# Substitutions in a minibinder against a polyketide cyclase / dehydrase protein

The target is the polyketide cyclase / dehydrase and lipid transport protein from Haloechinothrix aidingensis, possibly a single domain of it.

Target sequence: MSPEVTLTDGRTATMVREHTWLWVDSEAWTEQSARVSAGPVWAEAVAVPRRLTVEWSTGERTSCAGPGTPYDRSYGMHEPSPDCGLRLTQSTYGLPGEQAEVEYAITWSVRWQGSDGASDEGGELATMVSRASEHVVVAEAQSLRQD

Starting minibinder sequence: EARRALRRFLRAAREAVEALAAIFIEFLVDLADDRRRGGRRGRRRRRRRRRRLERRREALRRRFERAGVSAPEQERILDAILEQIDEFLERRRR

The two are predicted to dock like this:
């Protein structure tokens, strides 16, 4: 997540009241499929990424319809994300390790299709969720290290 | 850490679709066999398919656990599979 700054103690942090950009690597946002055949009979299952959800141990939750936009230096420090972001209201000062746990989750829609040799069939199945976590320091402006 | 998170997202989805394809190919092979044999009572064959899926539930559960699919998600996926099978068989009666 970005933008990030360096604190006076050397740690990297995101900032209270700034627009925090949320995003996952575009490689994680890739349709997955598998197909099996036995002569004229075949089956295929497909998982499509649909939603990125980001939940903070401090209680904030953001849901986005796509993978987010990666922040880079061509964007302004105060610029909001075009598609996936939030503004945090409290620092992580006073929490264990002075960090929040942040869980990224991708929700996949799952479908199947196939044929028994005579007719084609298919349908939607249940959703599936994959998860990964990181720890993030959230700081107030008085903690900044000069760039 | 970002590379490991990426691999986990992709691995979970990949293992899930592989497990699902394996289940549906077995179902479709059974249906193809029924078609070649003709004439038999559908309710008895449908009951056998449900029992076979239920017996494979443990193997499916283990694959989904490795992929990070929670127990409630596993139940929803299994229910959806059974519903698809039932809907397919109902269409065939008409």
């Amino acid at each position: 997540m970005s933008p990030e700054v360096t604190l006076t103690d050397g740690r990297t942090a995101t900032m209270v009241r700034e627009h925090t950009w949320l995003w996952v690597d575009s490689e994680a946002w890739t349709e997955q499929s598998a197909r099996v055949s036995a002569g004229p009979v075949w089956a295929e299952a497909v998982a499509v990424p649909r939603r990125l959800t980001v939940e903070w141990s401090t209680g904030e939750r953001t849901s986005c319809a796509g993978p987010g936009t990666p922040y880079d230096r061509s964007y302004g420090m105060h610029e909001p994300s075009p598609d996936c972001g939030l503004r945090l209201t409290q620092s992580t000062y006073g929490l264990p390790g002075e960090q929040a746990e942040v869980e990224y989750a991708i929700t996949w829609s799952v479908r199947w299709q196939g044929s028994d040799g005579a007719s084609d069939e298919g349908g939607e199945l249940a959703t599936m969720v994959s998860r990964a976590s990181e720890h993030v320091v959230v700081a107030e402006a008085q903690s900044l290290r000069q760039d | 850490e970002a590379r490991r998170a990426l691999r986990r997202f992709l691995r979970a989805a990949r293992e899930a679709v592989e497990a699902l394809a394996a289940i549906f190919i077995e179902f479709l092979v059974d249906l193809a066999d029924d078609r070649r044999r003709g004439g038999r009572r559908g309710r008895r064959r449908r009951r056998r398919r449900r029992r076979r899926l239920e017996r494979r539930r443990e193997a499916l559960r283990r694959r989904f656990e490795r992929a990070g699919v929670s127990a409630p998600e596993q139940e929803r996926i299994l229910d959806a599979i059974l519903e698809q099978i039932d809907e397919f068989l109902e269409r065939r009666r008409r």

All structures and binding effects described here are computed predictions, not measurements.

## I25D

I25D, in binder helix 1, is predicted to be very harmful relative to the starting design, which remains the baseline. I25 rests against target V36, V41, W42 and A43, whereas the mutant cannot be placed reliably on the target. This hydrophobic patch probably cannot compensate for stripping water from a carboxylate.

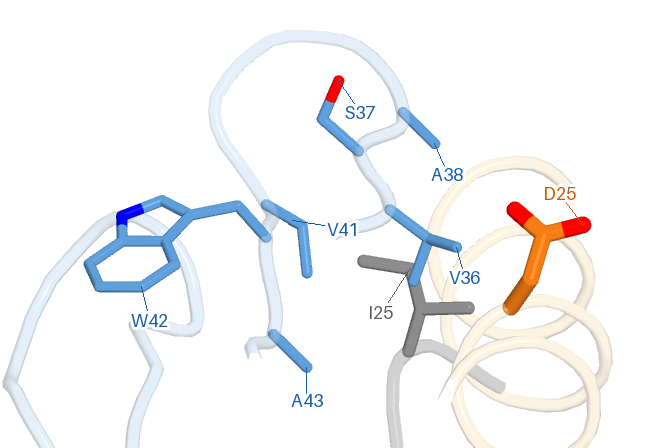
I25D, with the old side chain in gray, the new one in orange, and target residues including V36, V41, W42 and A43 in blue. Throughout, dashed lines are the polar contacts of just the one model drawn; the text goes by what most predictions agree on, which may be fewer bonds.

## R91N and R92N

Combining R91N and R92N in helix 3 is predicted to be harmful. Binder R91 forms a salt bridge with target E121, while R92 pairs with target D116 and hydrogen-bonds to S119. Neither asparagine keeps a stable contact. Short, neutral side chains seem unable to engage this acidic region, although the two losses need not matter equally.

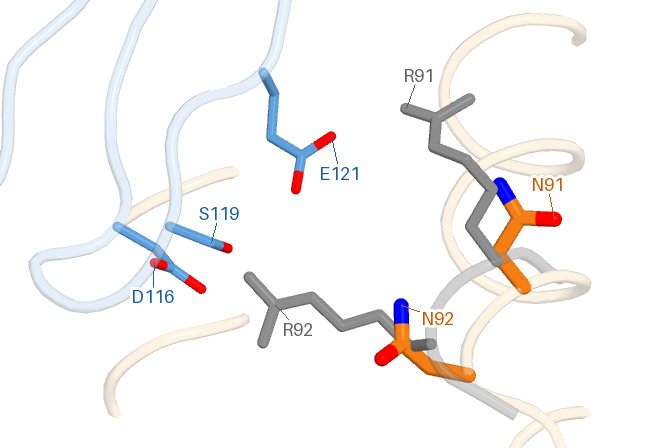
R91N and R92N beside target D116, S119 and E121.

## R14F

The helix 1 substitution R14F is predicted to be harmful. Arginine only grazes target Q32, and phenylalanine merely brushes Q32, S33 and A34, so the local contacts explain little. Binder L6 trades target E27 for V24, and binder A13 and V17 lose target Q32 and V46, respectively, suggesting an unfavorable shift of the helix.

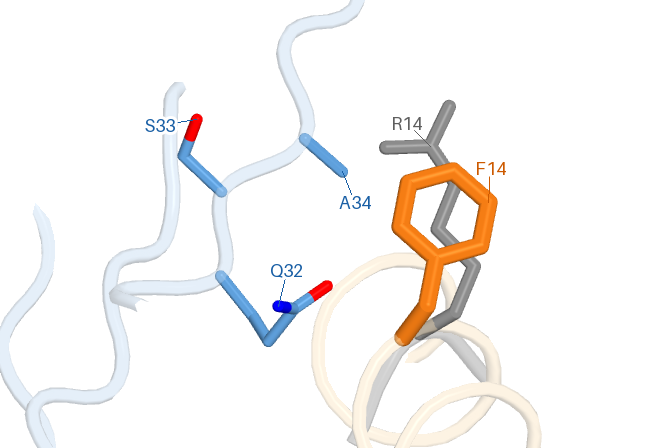
R14F near target Q32, S33 and A34.

## E1D and A21L

A mutant with E1D at the N-terminus and A21L in helix 1 is predicted to be severely harmful. Binder E1 has no persistent partner, while A21 sits against target A34. The mutant yields no credible complex. Leucine may overcrowd a space suited to a methyl group, but its effect is not isolated.

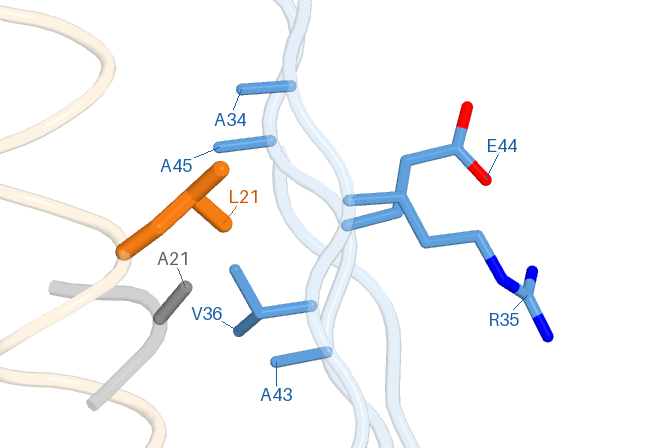
A21L facing target A34, V36, A43 and A45.

## R92Q

R92Q, in helix 3, is predicted to be harmless but no improvement, and is not retained. The salt bridge to target D116 and hydrogen bond to S119 give way to a glancing contact with S119. R92 thus appears dispensable on its own, which raises suspicion about the loss of binder R91 in the double asparagine mutant.

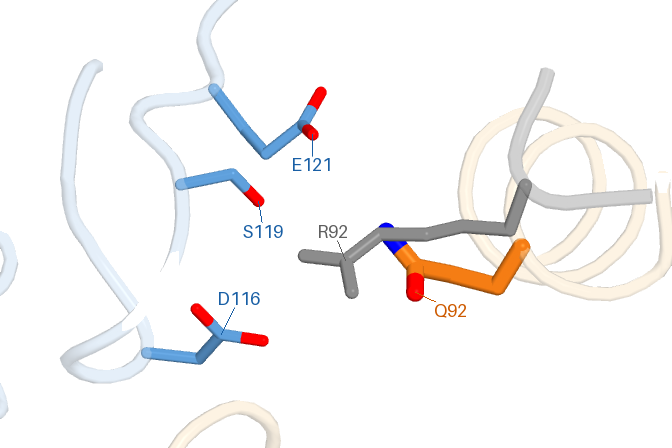
R92Q with target D116, S119 and E121.

## R14N

In helix 1, R14N is predicted to be harmless, with no gain over the baseline, which stands. Both side chains only skim target Q32, and binder R35 adds a hydrogen bond to the backbone of target D116. Position 14 apparently needs no positive charge, so the R14F penalty more likely arises from phenylalanine itself.

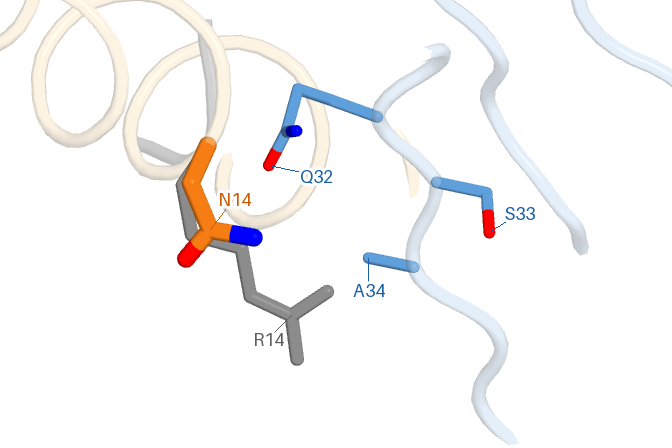
R14N alongside target Q32, S33 and A34.

## Q84E and R91M

Together, the helix 3 substitutions Q84E and R91M are predicted to be harmful. Binder Q84 lies against target G123 and hydrogen-bonds to the E124 backbone, whereas glutamate, lacking the amide donor, only brushes target W112 and G122. Methionine forfeits the salt bridge to target E121. Both mutants lacking R91 fare worse, which suggests that this bridge matters, though neither isolates it.

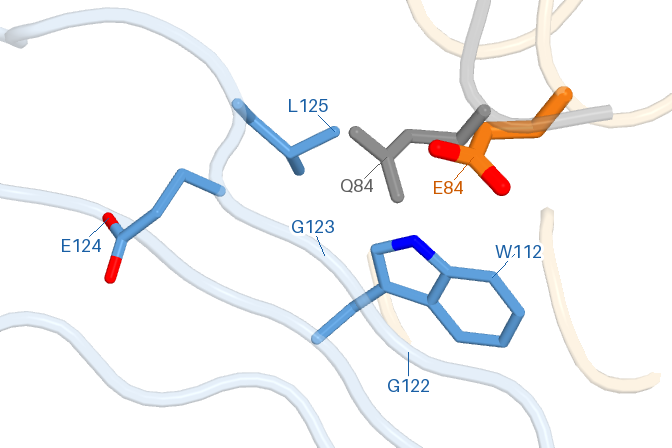
Q84E among target W112, G122, G123 and E124.

## L6G and V17K

Introducing L6G and V17K into helix 1 is predicted to be highly harmful. Binder L6 contacts target E27 and A28, and V17 nestles between target Q32–A34 and A45–A47. No dependable binding mode remains. Glycine removes packing and destabilizes helices, while lysine brings charge into a largely nonpolar site, so either could be responsible.

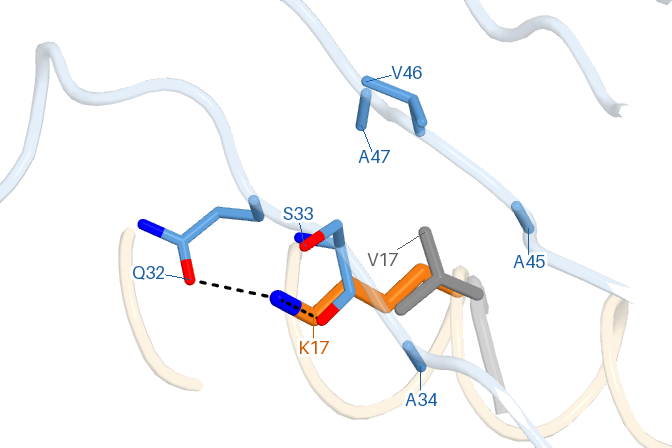
V17K against target Q32–A34 and A45–A47.

## R8Y and R35W

The helix 1 pair R8Y and R35W is predicted to be harmful. Binder R8 has only marginal contact with target R131 and A132, which tyrosine does not sustain. Binder R35 forms a salt bridge with target D116 and leans on A118, whereas tryptophan scarcely reaches D116. The lost charge pair is the likelier cause, although R8Y may contribute.

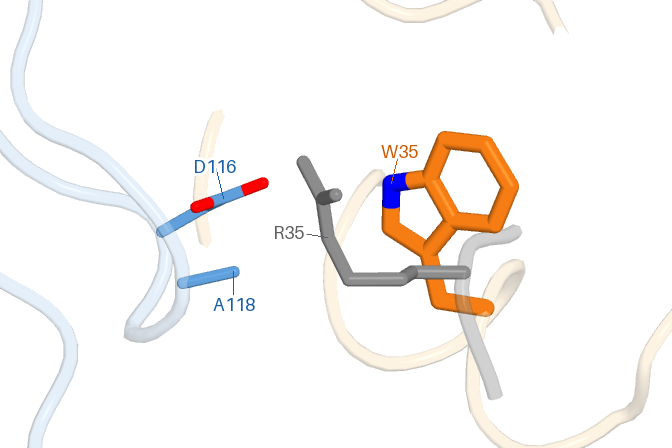
R35W next to target D116 and A118.

## A21P and R92F

A21P in helix 1 with R92F in helix 3 is predicted to be very harmful. In the baseline, binder A21 meets target A34, and R92 engages target D116 and S119. The mutant has no reliable placement. Because R92Q is tolerated, a proline distorting the middle of helix 1 is the more plausible cause, though phenylalanine is not cleared.

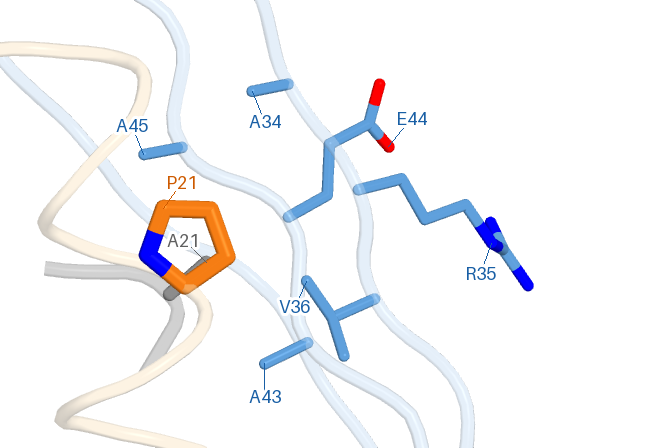
A21P opposite target A34, V36, A43 and A45.

## F9H

F9H, in helix 1, is predicted to be helpful and enters the baseline. Phenylalanine contacts target A28, Y104, I106 and S130–A132. Histidine gives up A28 and Y104, keeps the rest and hydrogen-bonds to S130. Binder L6, A12 and Q84 also gain packing with target D25, S130 and W112, respectively. A smaller, polar ring seems to suit a site that mixes nonpolar surface with hydrogen-bonding groups.

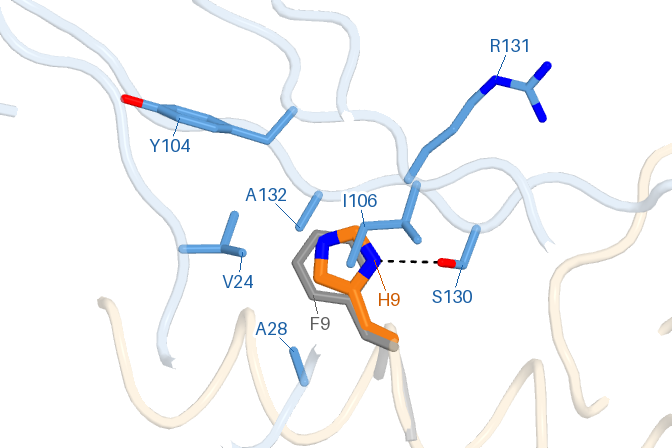
F9H surrounded by target A28, Y104, I106 and S130–A132.

## A13E and A80S

Adding A13E in helix 1 and A80S in helix 3 is predicted to be helpful, and both are carried forward with F9H. Binder A13 touches target Q32 and W108, while glutamate keeps W108 and hydrogen-bonds to target S130. Serine turns the faint contact of binder A80 with target L125 and A126 into steady packing, plus a hydrogen bond to the A126 backbone.

The start of helix 1 also rearranges: binder A2 meets target E134, R3 pairs with target D25, H9 bonds to the target R131 backbone, and L6 leaves target D25, E27 and A28. The added polar interactions plausibly explain the gain, but neither substitution can be credited alone.

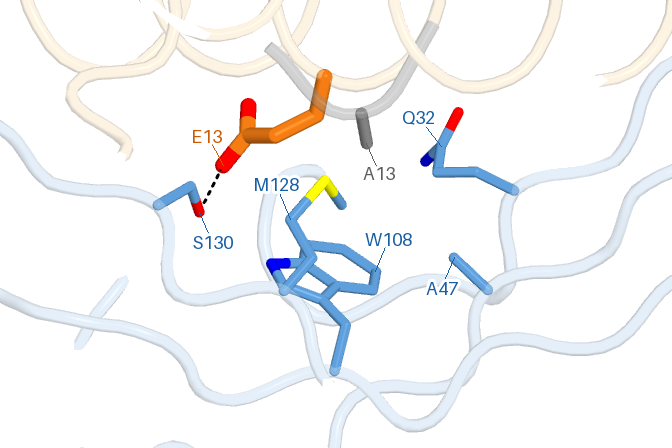
A13E near target Q32, W108, M128 and S130.

## A16V and Q84D

The mutant carrying A16V in helix 1 and Q84D in helix 3 is predicted to be harmless, roughly matching the baseline without replacing it. Valine reaches target M128, where alanine now has no lasting contact. Aspartate preserves the hydrogen bond that Q84 makes to target W112 in this baseline, but loses its packing and its bond to the target E124 backbone. Binder F64 also loses target M128, so gains and losses may cancel.

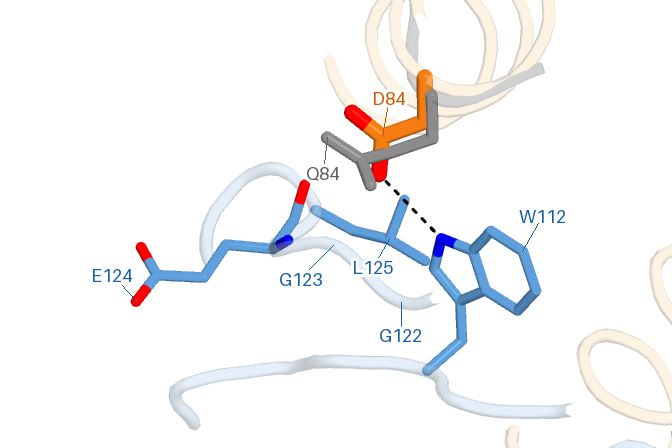
Q84D beside target W112 and G122–L125.

## L6E and A12V

In combination, L6E and A12V in helix 1 are predicted to be harmful. Binder L6 only grazes target A132 and binder A12 has no stable partner, whereas glutamate meets target S133 and valine meets target W108 and M128. However, binder R3 switches its salt bridge from target D25 to E134, and H9 loses packing with target S130. This rearrangement may outweigh the added packing, but the contacts leave the cause uncertain.

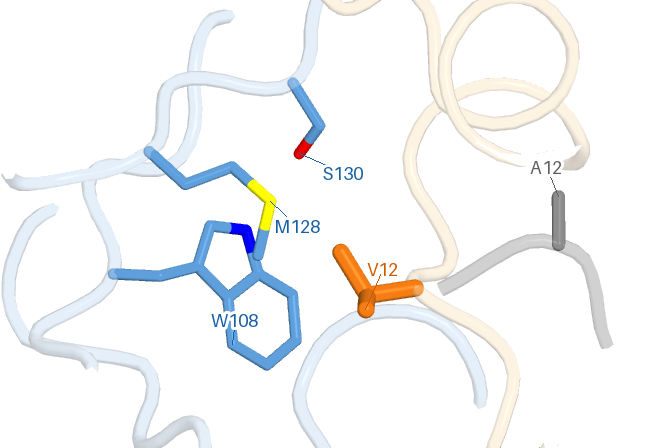
A12V with target W108, M128 and S130, with the old binder overlaid on the new pose.

## A19L and I25A

Pairing A19L with I25A in helix 1 is predicted to be helpful, and both join the baseline. Position 19 makes no persistent target contact before or after. Alanine at 25 keeps target V36 but relinquishes V41, W42 and A43. Farther away, binder A2 gains target Y104, A132 and S133, while R3 loses its bridge to target D25 and H9 loses some contact with target S130 and R131.

These contacts do not clearly explain the benefit or assign it to either substitution. They do suggest that the I25D penalty reflects added charge more than lost bulk.

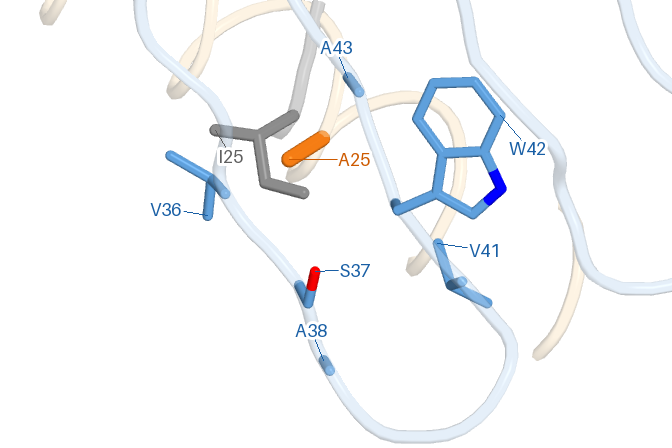
I25A facing target V36, V41, W42 and A43.

## F9H, A13E, A19L, I25A and A80S combined

The best design carries these five substitutions. Together they are predicted to be very helpful relative to the start, and the interface is modelled with confidence.

Final sequence: EARRALRRHLRAEREAVELLAAIFAEFLVDLADDRRRGGRRGRRRRRRRRRRLERRREALRRRFERAGVSAPEQERILDSILEQIDEFLERRRR

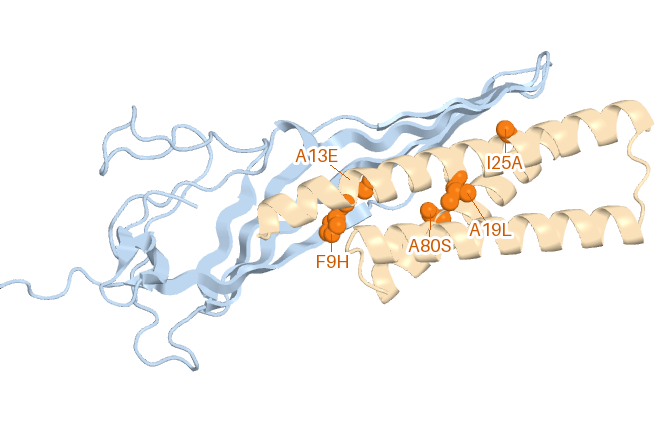
The whole final complex, with the target in pale blue, the binder in pale orange and the substituted side chains as orange spheres.

## What the predictions favor

The predictions favor a nonpolar face along the middle of helix 1, where binder V17, L20, A21, F24, A25, L28 and V29 cover a surface that includes target A34, V36, V41, A45, W112 and L125. Alanine suits position 21, and position 25 accepts alanine or isoleucine. Binder L6 and L10 extend this face, while F64, V69 and I77 gather around target M128.

Beside this packing, the models favor polar side chains with specific partners. Binder H9 and E13 hydrogen-bond to target S130, S80 to the target A126 backbone, and Q84 to target W112 and the E124 backbone. Arginine appears worth keeping at binder positions 35 and 91, opposite target D116 and E121, whereas position 92 tolerates glutamine and position 14 asparagine.

The clearest substitutions to avoid are aspartate at binder position 25 and, less severely, phenylalanine at 14. Double mutants also argue against lysine at 17, leucine or proline at 21, and glycine or glutamate at 6. Extra contact alone does not ensure better predicted binding: the favored design keeps its central face nonpolar and gives its polar groups partners within reach.